Q: What surface of the target does the binder cover?

A: The site, on a type III secretion effector protein from Pseudomonas, combines several helices with loops, one long and rich in glycine. Every structure and binding outcome here comes from computation, not experiment.

Q: The target sequence is: MAITLNVSYPPLSKQTDAYTIKNPQQVTNAFTITEASEAADTLKLGDQEKISQLKEFLKDYDMTSISTAELKKVGRRLFDDGMISERAFGMFISGDGASDANGRQTNTHVKFNGIALFNEQLEDTVAYFKTDPRISKRDGAMDHLQSMVEANQAINALAYFVKSTHSNLSVNERA

The starting minibinder is: QYRIIYGPEFLLNYVSSSGDFIFDKLAYLGALDYAEEIGKEDKYISILERRAKSGDPAAKEALKIYKERQ

Predicted complex (target, then binder):
């Protein structure tokens, strides 16, 4: 059914559904980070104290089982500390995209694989750009793509530090 | 299918080129919520007011909804 455009009508009650993740178990992709120096560089972390502070903040998060509300909190901390750009922060705020007809986010506590979400959204956008070469020439199109690239880099660096923090629990080292 | 993506001002330019009233309205409302998160409400309100004045019905409706929420 075509959507009727009328400037004086009441708001539509239709909500927008969350992005449907096709591969909800996938945790590796082209952005996967396996080196501490790469993760630190990605998040602009220049010293061990900042790395330790980030690991402590992340101790109760799992990038593969995370909600929109949690992504917003994580994104806020990273943005305030200069670890991600404004454009990458926007992707964290967006979460899974579920919203009501008035643009308010809904179901913000539903957990999903954040790594898969960010990667699949980027892949879908690349595929969409390939359908018509004029799309990537639209104002803001390439900046939007860059936002998704930066968000993918960031969430995989976070996943590296979350995994590193959890693995340290099995080692009894003196501080 | 409609999906709100929050982001800087360049995202508004990208999504508003669609010409779809419902999509553009949702993008504008998401942009206003984003602006509140980063402390740039006045900038984004000003952008949408200019677009509404230039005849963008989605910007006009989004501003109406936003102001009623205040």
């Amino acid at each position: 059914m075509a959507i009727t455009l009328n400037v004086s009508y009441p708001p539509l009650s239709k909500q927008t559904d969350a992005y449907t993740i096709k591969n909800p178990q996938q945790v590796t992709n082209a952005f996967t980070i396996t080196e501490a120096s790469e993760a630190a560089d990605t998040l602009k972390l220049g010293d061990q104290e900042k790395i330790s502070q980030l690991k402590e903040f992340l101790k109760d998060y799992d990038m593969t089982s995370i909600s929109t509300a949690e992504l917003k909190k994580v994104g806020r901390r990273l943005f305030d500390d200069g670890m991600i750009s404004e454009r990458a922060f926007g992707m964290f705020i967006s979460g899974d995209g579920a919203s009501d007809a008035n643009g308010r986010q809904t179901n913000t506590h539903v957990k999903f694989n954040g790594i898969a979400l960010f990667n699949e959204q980027l892949e879908d956008t690349v595929a969409y750009f390939k359908t018509d070469p004029r799309i990537s020439k639209r104002d803001g199109a390439m900046d939007h793509l860059q936002s998704m690239v930066e968000a993918n880099q960031a969430i995989n660096a976070l996943a590296y530090f979350v995994k590193s923090t959890h693995s340290n629990l099995s080692v009894n080292e003196r501080a | 299918q409609y999906r709100i993506i929050y982001g800087p001002e360049f995202l508004l330019n990208y999504v508003s080129s669609s010409g779809d009233f419902i999509f553009d309205k949702l993008a504008y409302l998401g942009a206003l919520d984003y602006a509140e998160e980063i402390g740039k409400e006045d900038k984004y309100i000003s952008i949408l007011e200019r677009r509404a004045k230039s005849g963008d019905p989605a910007a006009k409706e989004a501003l109406k909804i936003y102001k009623e929420r205040q």

Each trial mutates the binder and is compared with the baseline, the best design so far. Which way does Ser17 to Val shift affinity?

A: Downward, by prediction. Neither the start nor this first-helix variant docks reliably, so no contact explains the drop.

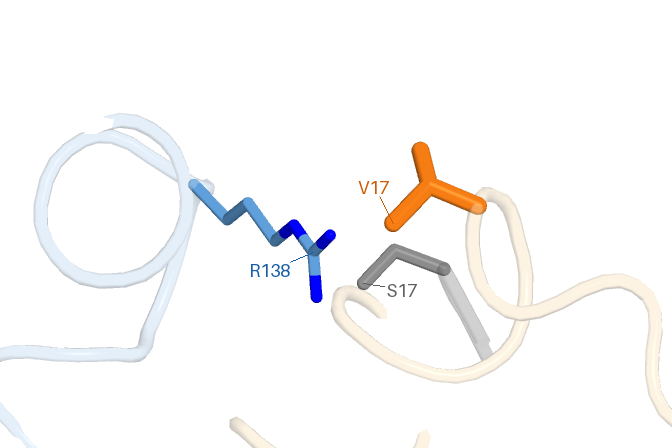
Ser17 to Val and target Arg138, with the old side chain gray, the new one orange and target residues blue. Dashes in these pictures mark polar contacts in a single prediction; the text counts only contacts that most of the models share.

Q: How does Ser18 to Met, Glu37 to Asp and Ile65 to Met compare with the baseline?

A: It probably underperforms. The mutations span a loop and two helices, and the binder's placement stays uncertain.

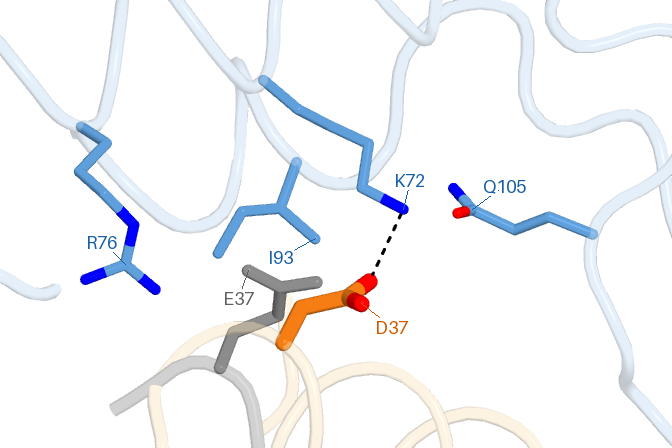
Glu37 to Asp with target Lys72, Arg76 and Ile93.

Q: With Gln1 to His, Ile5 to Gln and Lys25 to Phe, is binding more or less avid?

A: Less avid, in the model. The opening loop trades a hydrocarbon for an amide and the second helix loses a charge, but no trustworthy pose shows what matters.

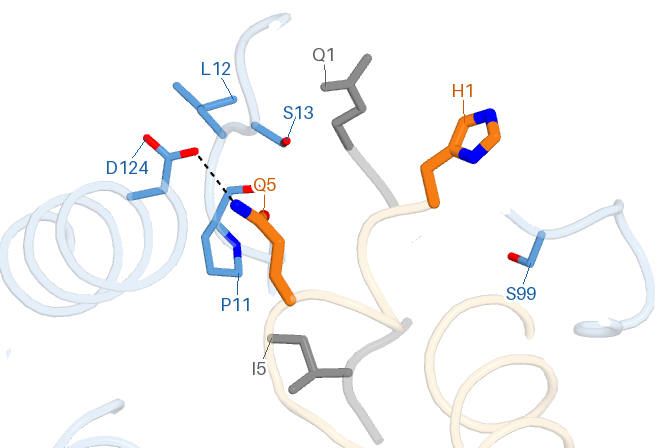
Ile5 to Gln and Gln1 to His, the old binder overlaid on the new pose, with target Pro11, Leu12 and Ser99.

Q: If we swap in Asp33 to Gln and Glu37 to Gln, does the hold change?

A: Yes, it is predicted to loosen. The second helix loses two negative charges, and docking remains unresolved.

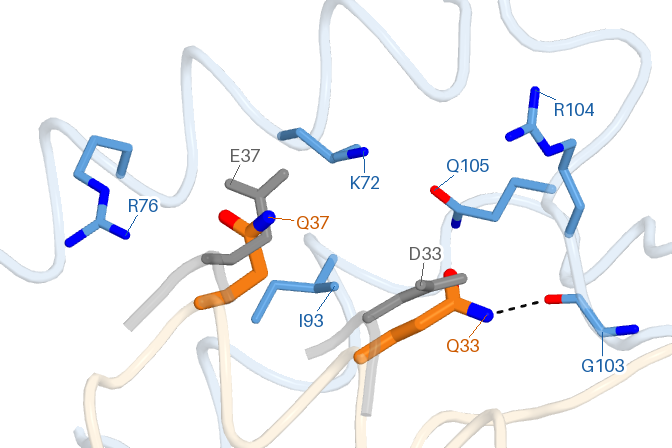
Glu37 to Gln and Asp33 to Gln with target Lys72, Arg76 and Arg104.

Q: Does Lys40 to Tyr improve binding?

A: No, predicted binding worsens. A ring replaces a charge in the third helix, with no dependable contacts to interpret.

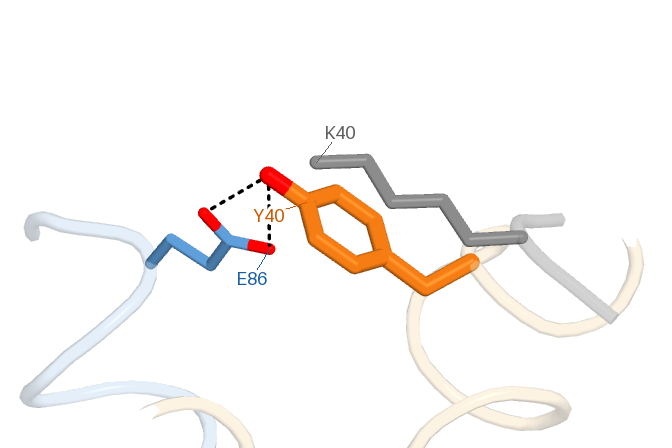
Lys40 to Tyr with target Glu86.

Q: Which way does Lys25 to Met move affinity?

A: It likely drops. Removing this second-helix charge still leaves the binder without a settled position.

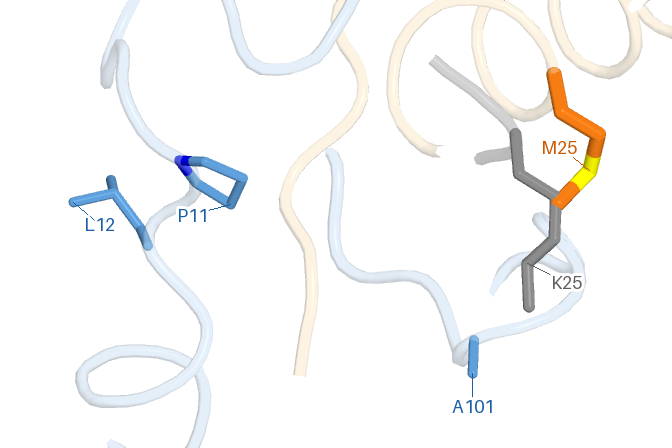
Lys25 to Met with target Pro11, Leu12 and Ala101.

Q: How do Gln1 to Asn, Ile5 to Asn and Tyr34 to His fare together?

A: They probably underperform. Two large side chains become smaller and more polar, but the pose is too uncertain to give a reason. The start remains the baseline.

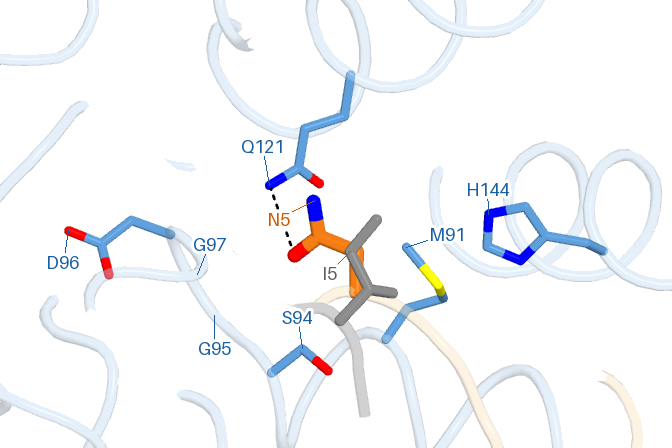
Ile5 to Asn with target Met91, Gln121 and His144.

Q: Is binding more or less avid with Ile5 to Leu, Gly7 to Asn and Glu9 to Lys?

A: Far more avid, by prediction, and all three enter the baseline. A credible pose now appears. In the opening loop, Leu5 rests against target Gln121 and His144, while Asn7 hydrogen-bonds to target Asp143 and Ser147 and touches His144. Lys9, in the first helix, lies against target Gly140 and Asp143. Reversing that charge may relieve repulsion from the aspartate, though no mutation can be credited alone.

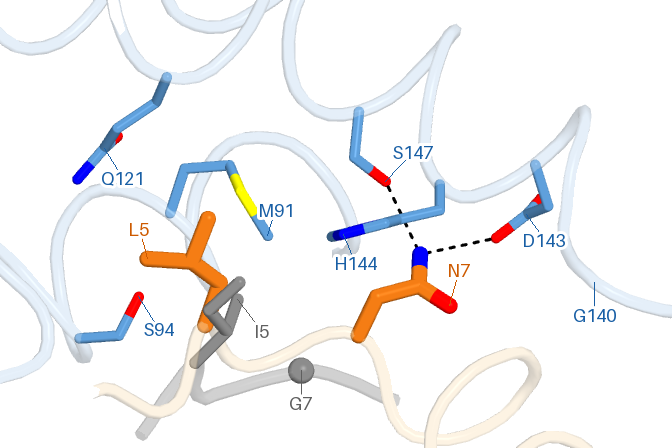
Ile5 to Leu and Gly7 to Asn with target Gln121, Asp143, His144 and Ser147.

Q: If we swap in Arg3 to Phe, Leu11 to Asn and Glu37 to Gln, does the hold change?

A: Yes, the modelled hold weakens. Phe3 still sits against target Leu12 and Gly97 and adds neighbors, but loses arginine's hydrogen bonds to target Tyr19 and the Asp96 backbone. Neutral Gln37 gives up the salt bridge to target Arg76. Position 11 has no lasting contact either way. The lost polar links, including binder Tyr6 to target Ser94, plausibly outweigh the added packing.

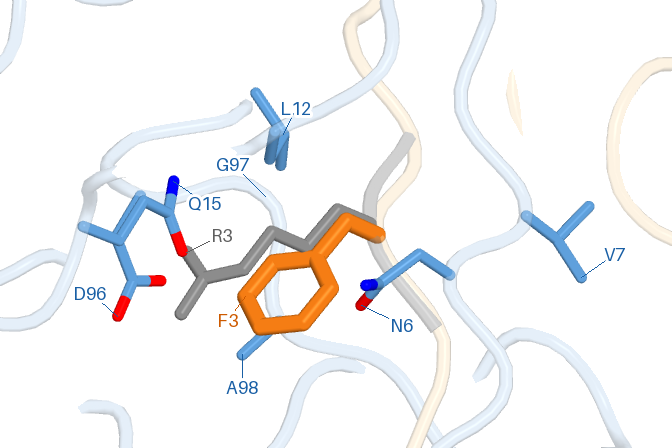
Arg3 to Phe with target Leu12, Asp96 and Gly97.

Q: Do Leu5 to Val, Asn7 to Phe and Tyr14 to Arg improve binding?

A: No, predicted binding is far worse, and the pose becomes unreliable. Valine has less reach than leucine, phenylalanine cannot make Asn7's hydrogen bonds, and arginine replaces a ring that bonded to target Tyr128 and touched Ile135. Any could contribute.

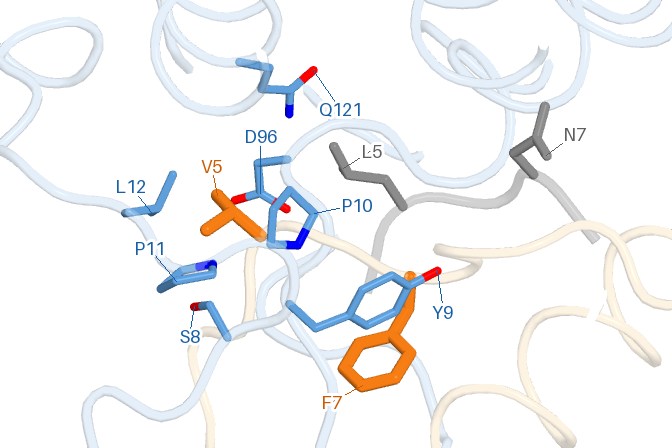
Leu5 to Val and Asn7 to Phe, overlaid on the earlier pose, with target Tyr9, Leu12 and Gln121.

Q: Where do Gln1 to Met, Pro8 to Ala and Lys9 to Glu send affinity?

A: Likely far downward, with no dependable docking. Gln1 hydrogen-bonded to target Thr106, while Pro8 had no regular partner but may shape the first helix's start. Glu9 would put an acid beside target Asp143, so repulsion is one candidate.

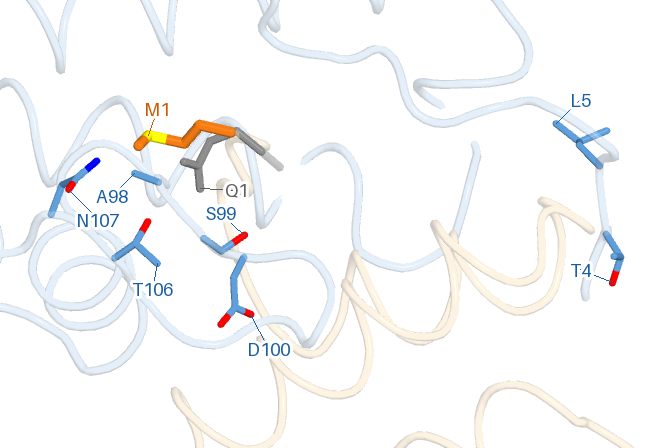
Gln1 to Met with target Ser99, Asp100 and Thr106.

Q: How does Asn7 to Tyr, Asn13 to Val and Glu37 to Lys compare with the baseline?

A: It probably underperforms badly, and its placement is unclear. Tyrosine may be too bulky for Asn7's site, valine's side chain cannot replace Asn13's hydrogen bond to the target Asp139 backbone, and Lys37 would face the like charge of target Arg76.

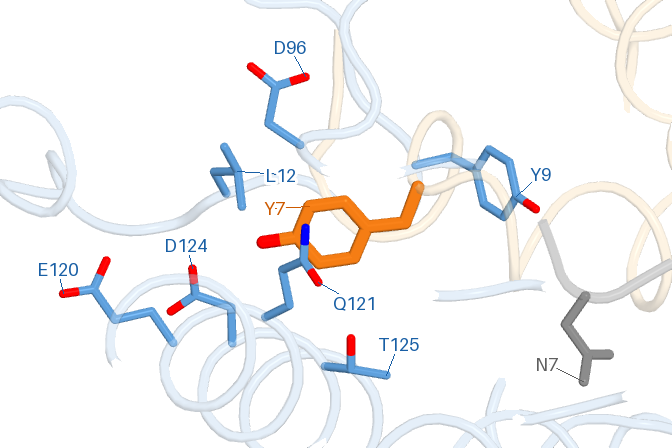
Asn7 to Tyr, overlaid on the earlier pose, with target Tyr9, Asp96 and Gln121.

Q: Does Tyr34 to Asn bind more or less avidly?

A: Far less avidly, in the prediction. From the second helix, tyrosine hydrogen-bonds to the target Glu86 backbone and covers Gly90 and Ile93. Asparagine keeps only Ile93, and a new salt bridge from binder Glu37 to target Lys72 does not compensate. Glycine leaves room on a helix surface, which the ring presumably fills.

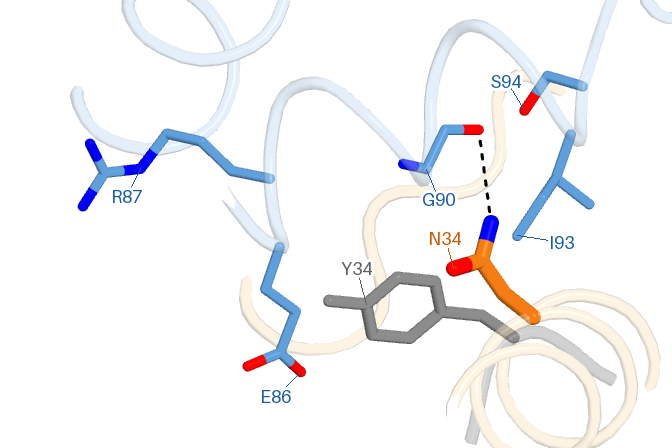
Tyr34 to Asn with target Glu86, Gly90 and Ile93.

Q: If we swap in Asn13 to Glu, does the hold change?

A: Yes, it is expected to weaken greatly, and the pose turns uncertain. Asn13 lies against target Asp139 and hydrogen-bonds to its backbone. Glutamate is longer, cannot donate such a bond and is probably repelled by the aspartate.

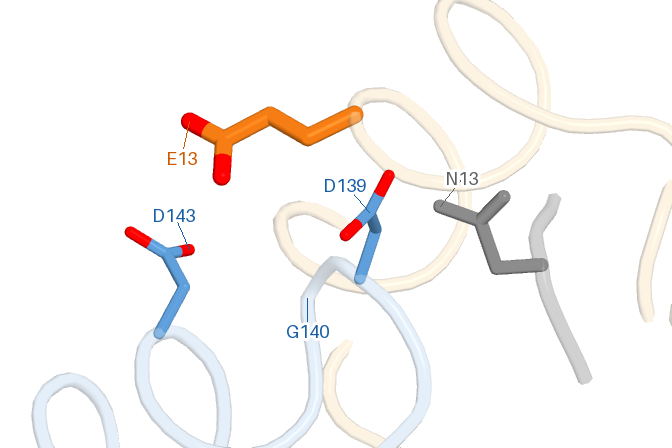
Asn13 to Glu, overlaid on the earlier pose, with target Asp139, Gly140 and Asp143.

Q: Do Phe10 to Tyr and Asp24 to Ala improve binding?

A: Yes, as predicted here, and both are kept. The first-helix ring stays against target Gly140, Ala141 and His144, exchanging Phe129 and Ile135 for Ser8. Position 24 stays off the interface, though alanine may steady the second helix. The binder's opening loop gains contacts with target Leu5 and Asn6 while others disappear, so the cause is unclear.

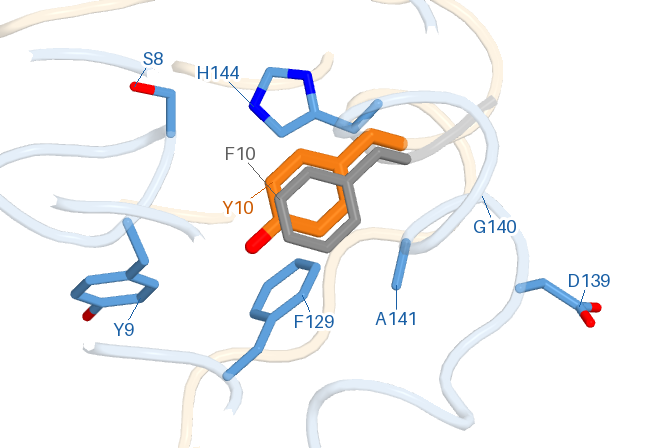
Phe10 to Tyr with target Ser8, Phe129, Gly140 and His144.

Q: Which way does Ala31 to Val shift affinity?

A: Likely upward, so it joins the baseline. Neither residue consistently touches the target, leaving the gain unexplained by contacts. Valine might tighten the binder's own packing around the second helix.

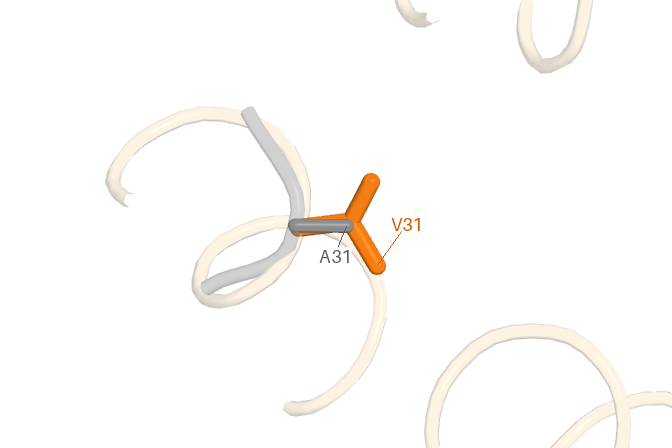
Ala31 to Val, with no target residue close enough to draw.

Q: How do Tyr14 to Glu, Asp33 to Asn and Ile38 to Val fare together?

A: They probably outperform the baseline, and are kept. Tyr14 by now only leans on target Arg138, whereas glutamate forms a salt bridge with it. Asp33 grazes target Gly103 and Arg104, while asparagine, a hydrogen-bond donor, bonds to the Gly103 backbone. Val38 retains isoleucine's contacts with target Glu86 and Phe89. The new polar links may explain the gain, but neither is tested alone.

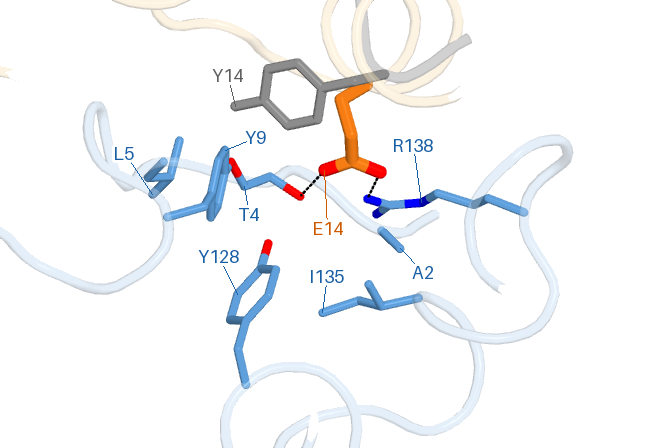
Tyr14 to Glu with target Tyr128, Ile135 and Arg138.

Q: Which design is best overall?

A: That one, with a confidently modelled interface and far better predicted binding than the start: QYRILYNPKYLLNEVSSSGDFIFAKLAYLGVLNYAEEVGKEDKYISILERRAKSGDPAAKEALKIYKERQ

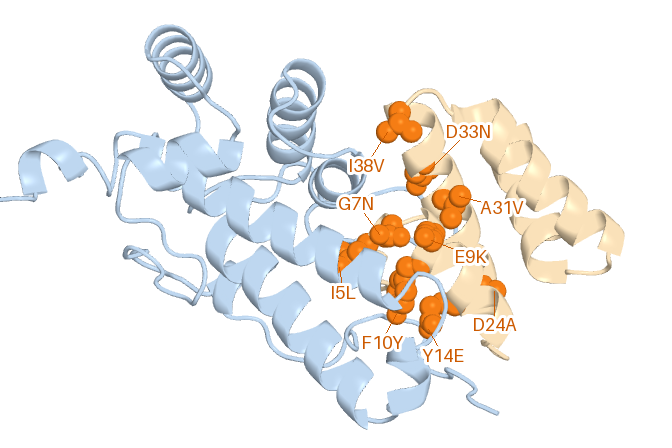
The final complex, target pale blue and binder pale orange, with side chains that differ from the start as orange spheres.

Q: What does this target want from a binder?

A: The predictions favor an opening loop whose backbone, at binder Tyr2 and Ile4, pairs with target Ser99 and Gly97. Alongside, Arg3 donates a hydrogen bond to the target Asp96 backbone, and hydrophobic Leu5 packs against target Met91, Gln121 and His144.

Around target Asp139 and Asp143, they favor small amides at binder positions 7 and 13 and lysine at 9, with an aromatic ring at 10 against target His144. The second helix offers a large ring at 34 over target Gly90, an amide at 33 and a small hydrophobe at 38. Glutamates at 14 and 37 complement target Arg138 and Lys72, respectively.

The clearest things to avoid, each tested alone, are an acid at 13 and shrinking Tyr34 to asparagine. Bulky rings at 7, an acid at 9 and losing the charge at 3 or 37 also look unfavorable in the predictions, but only as parts of combined mutations.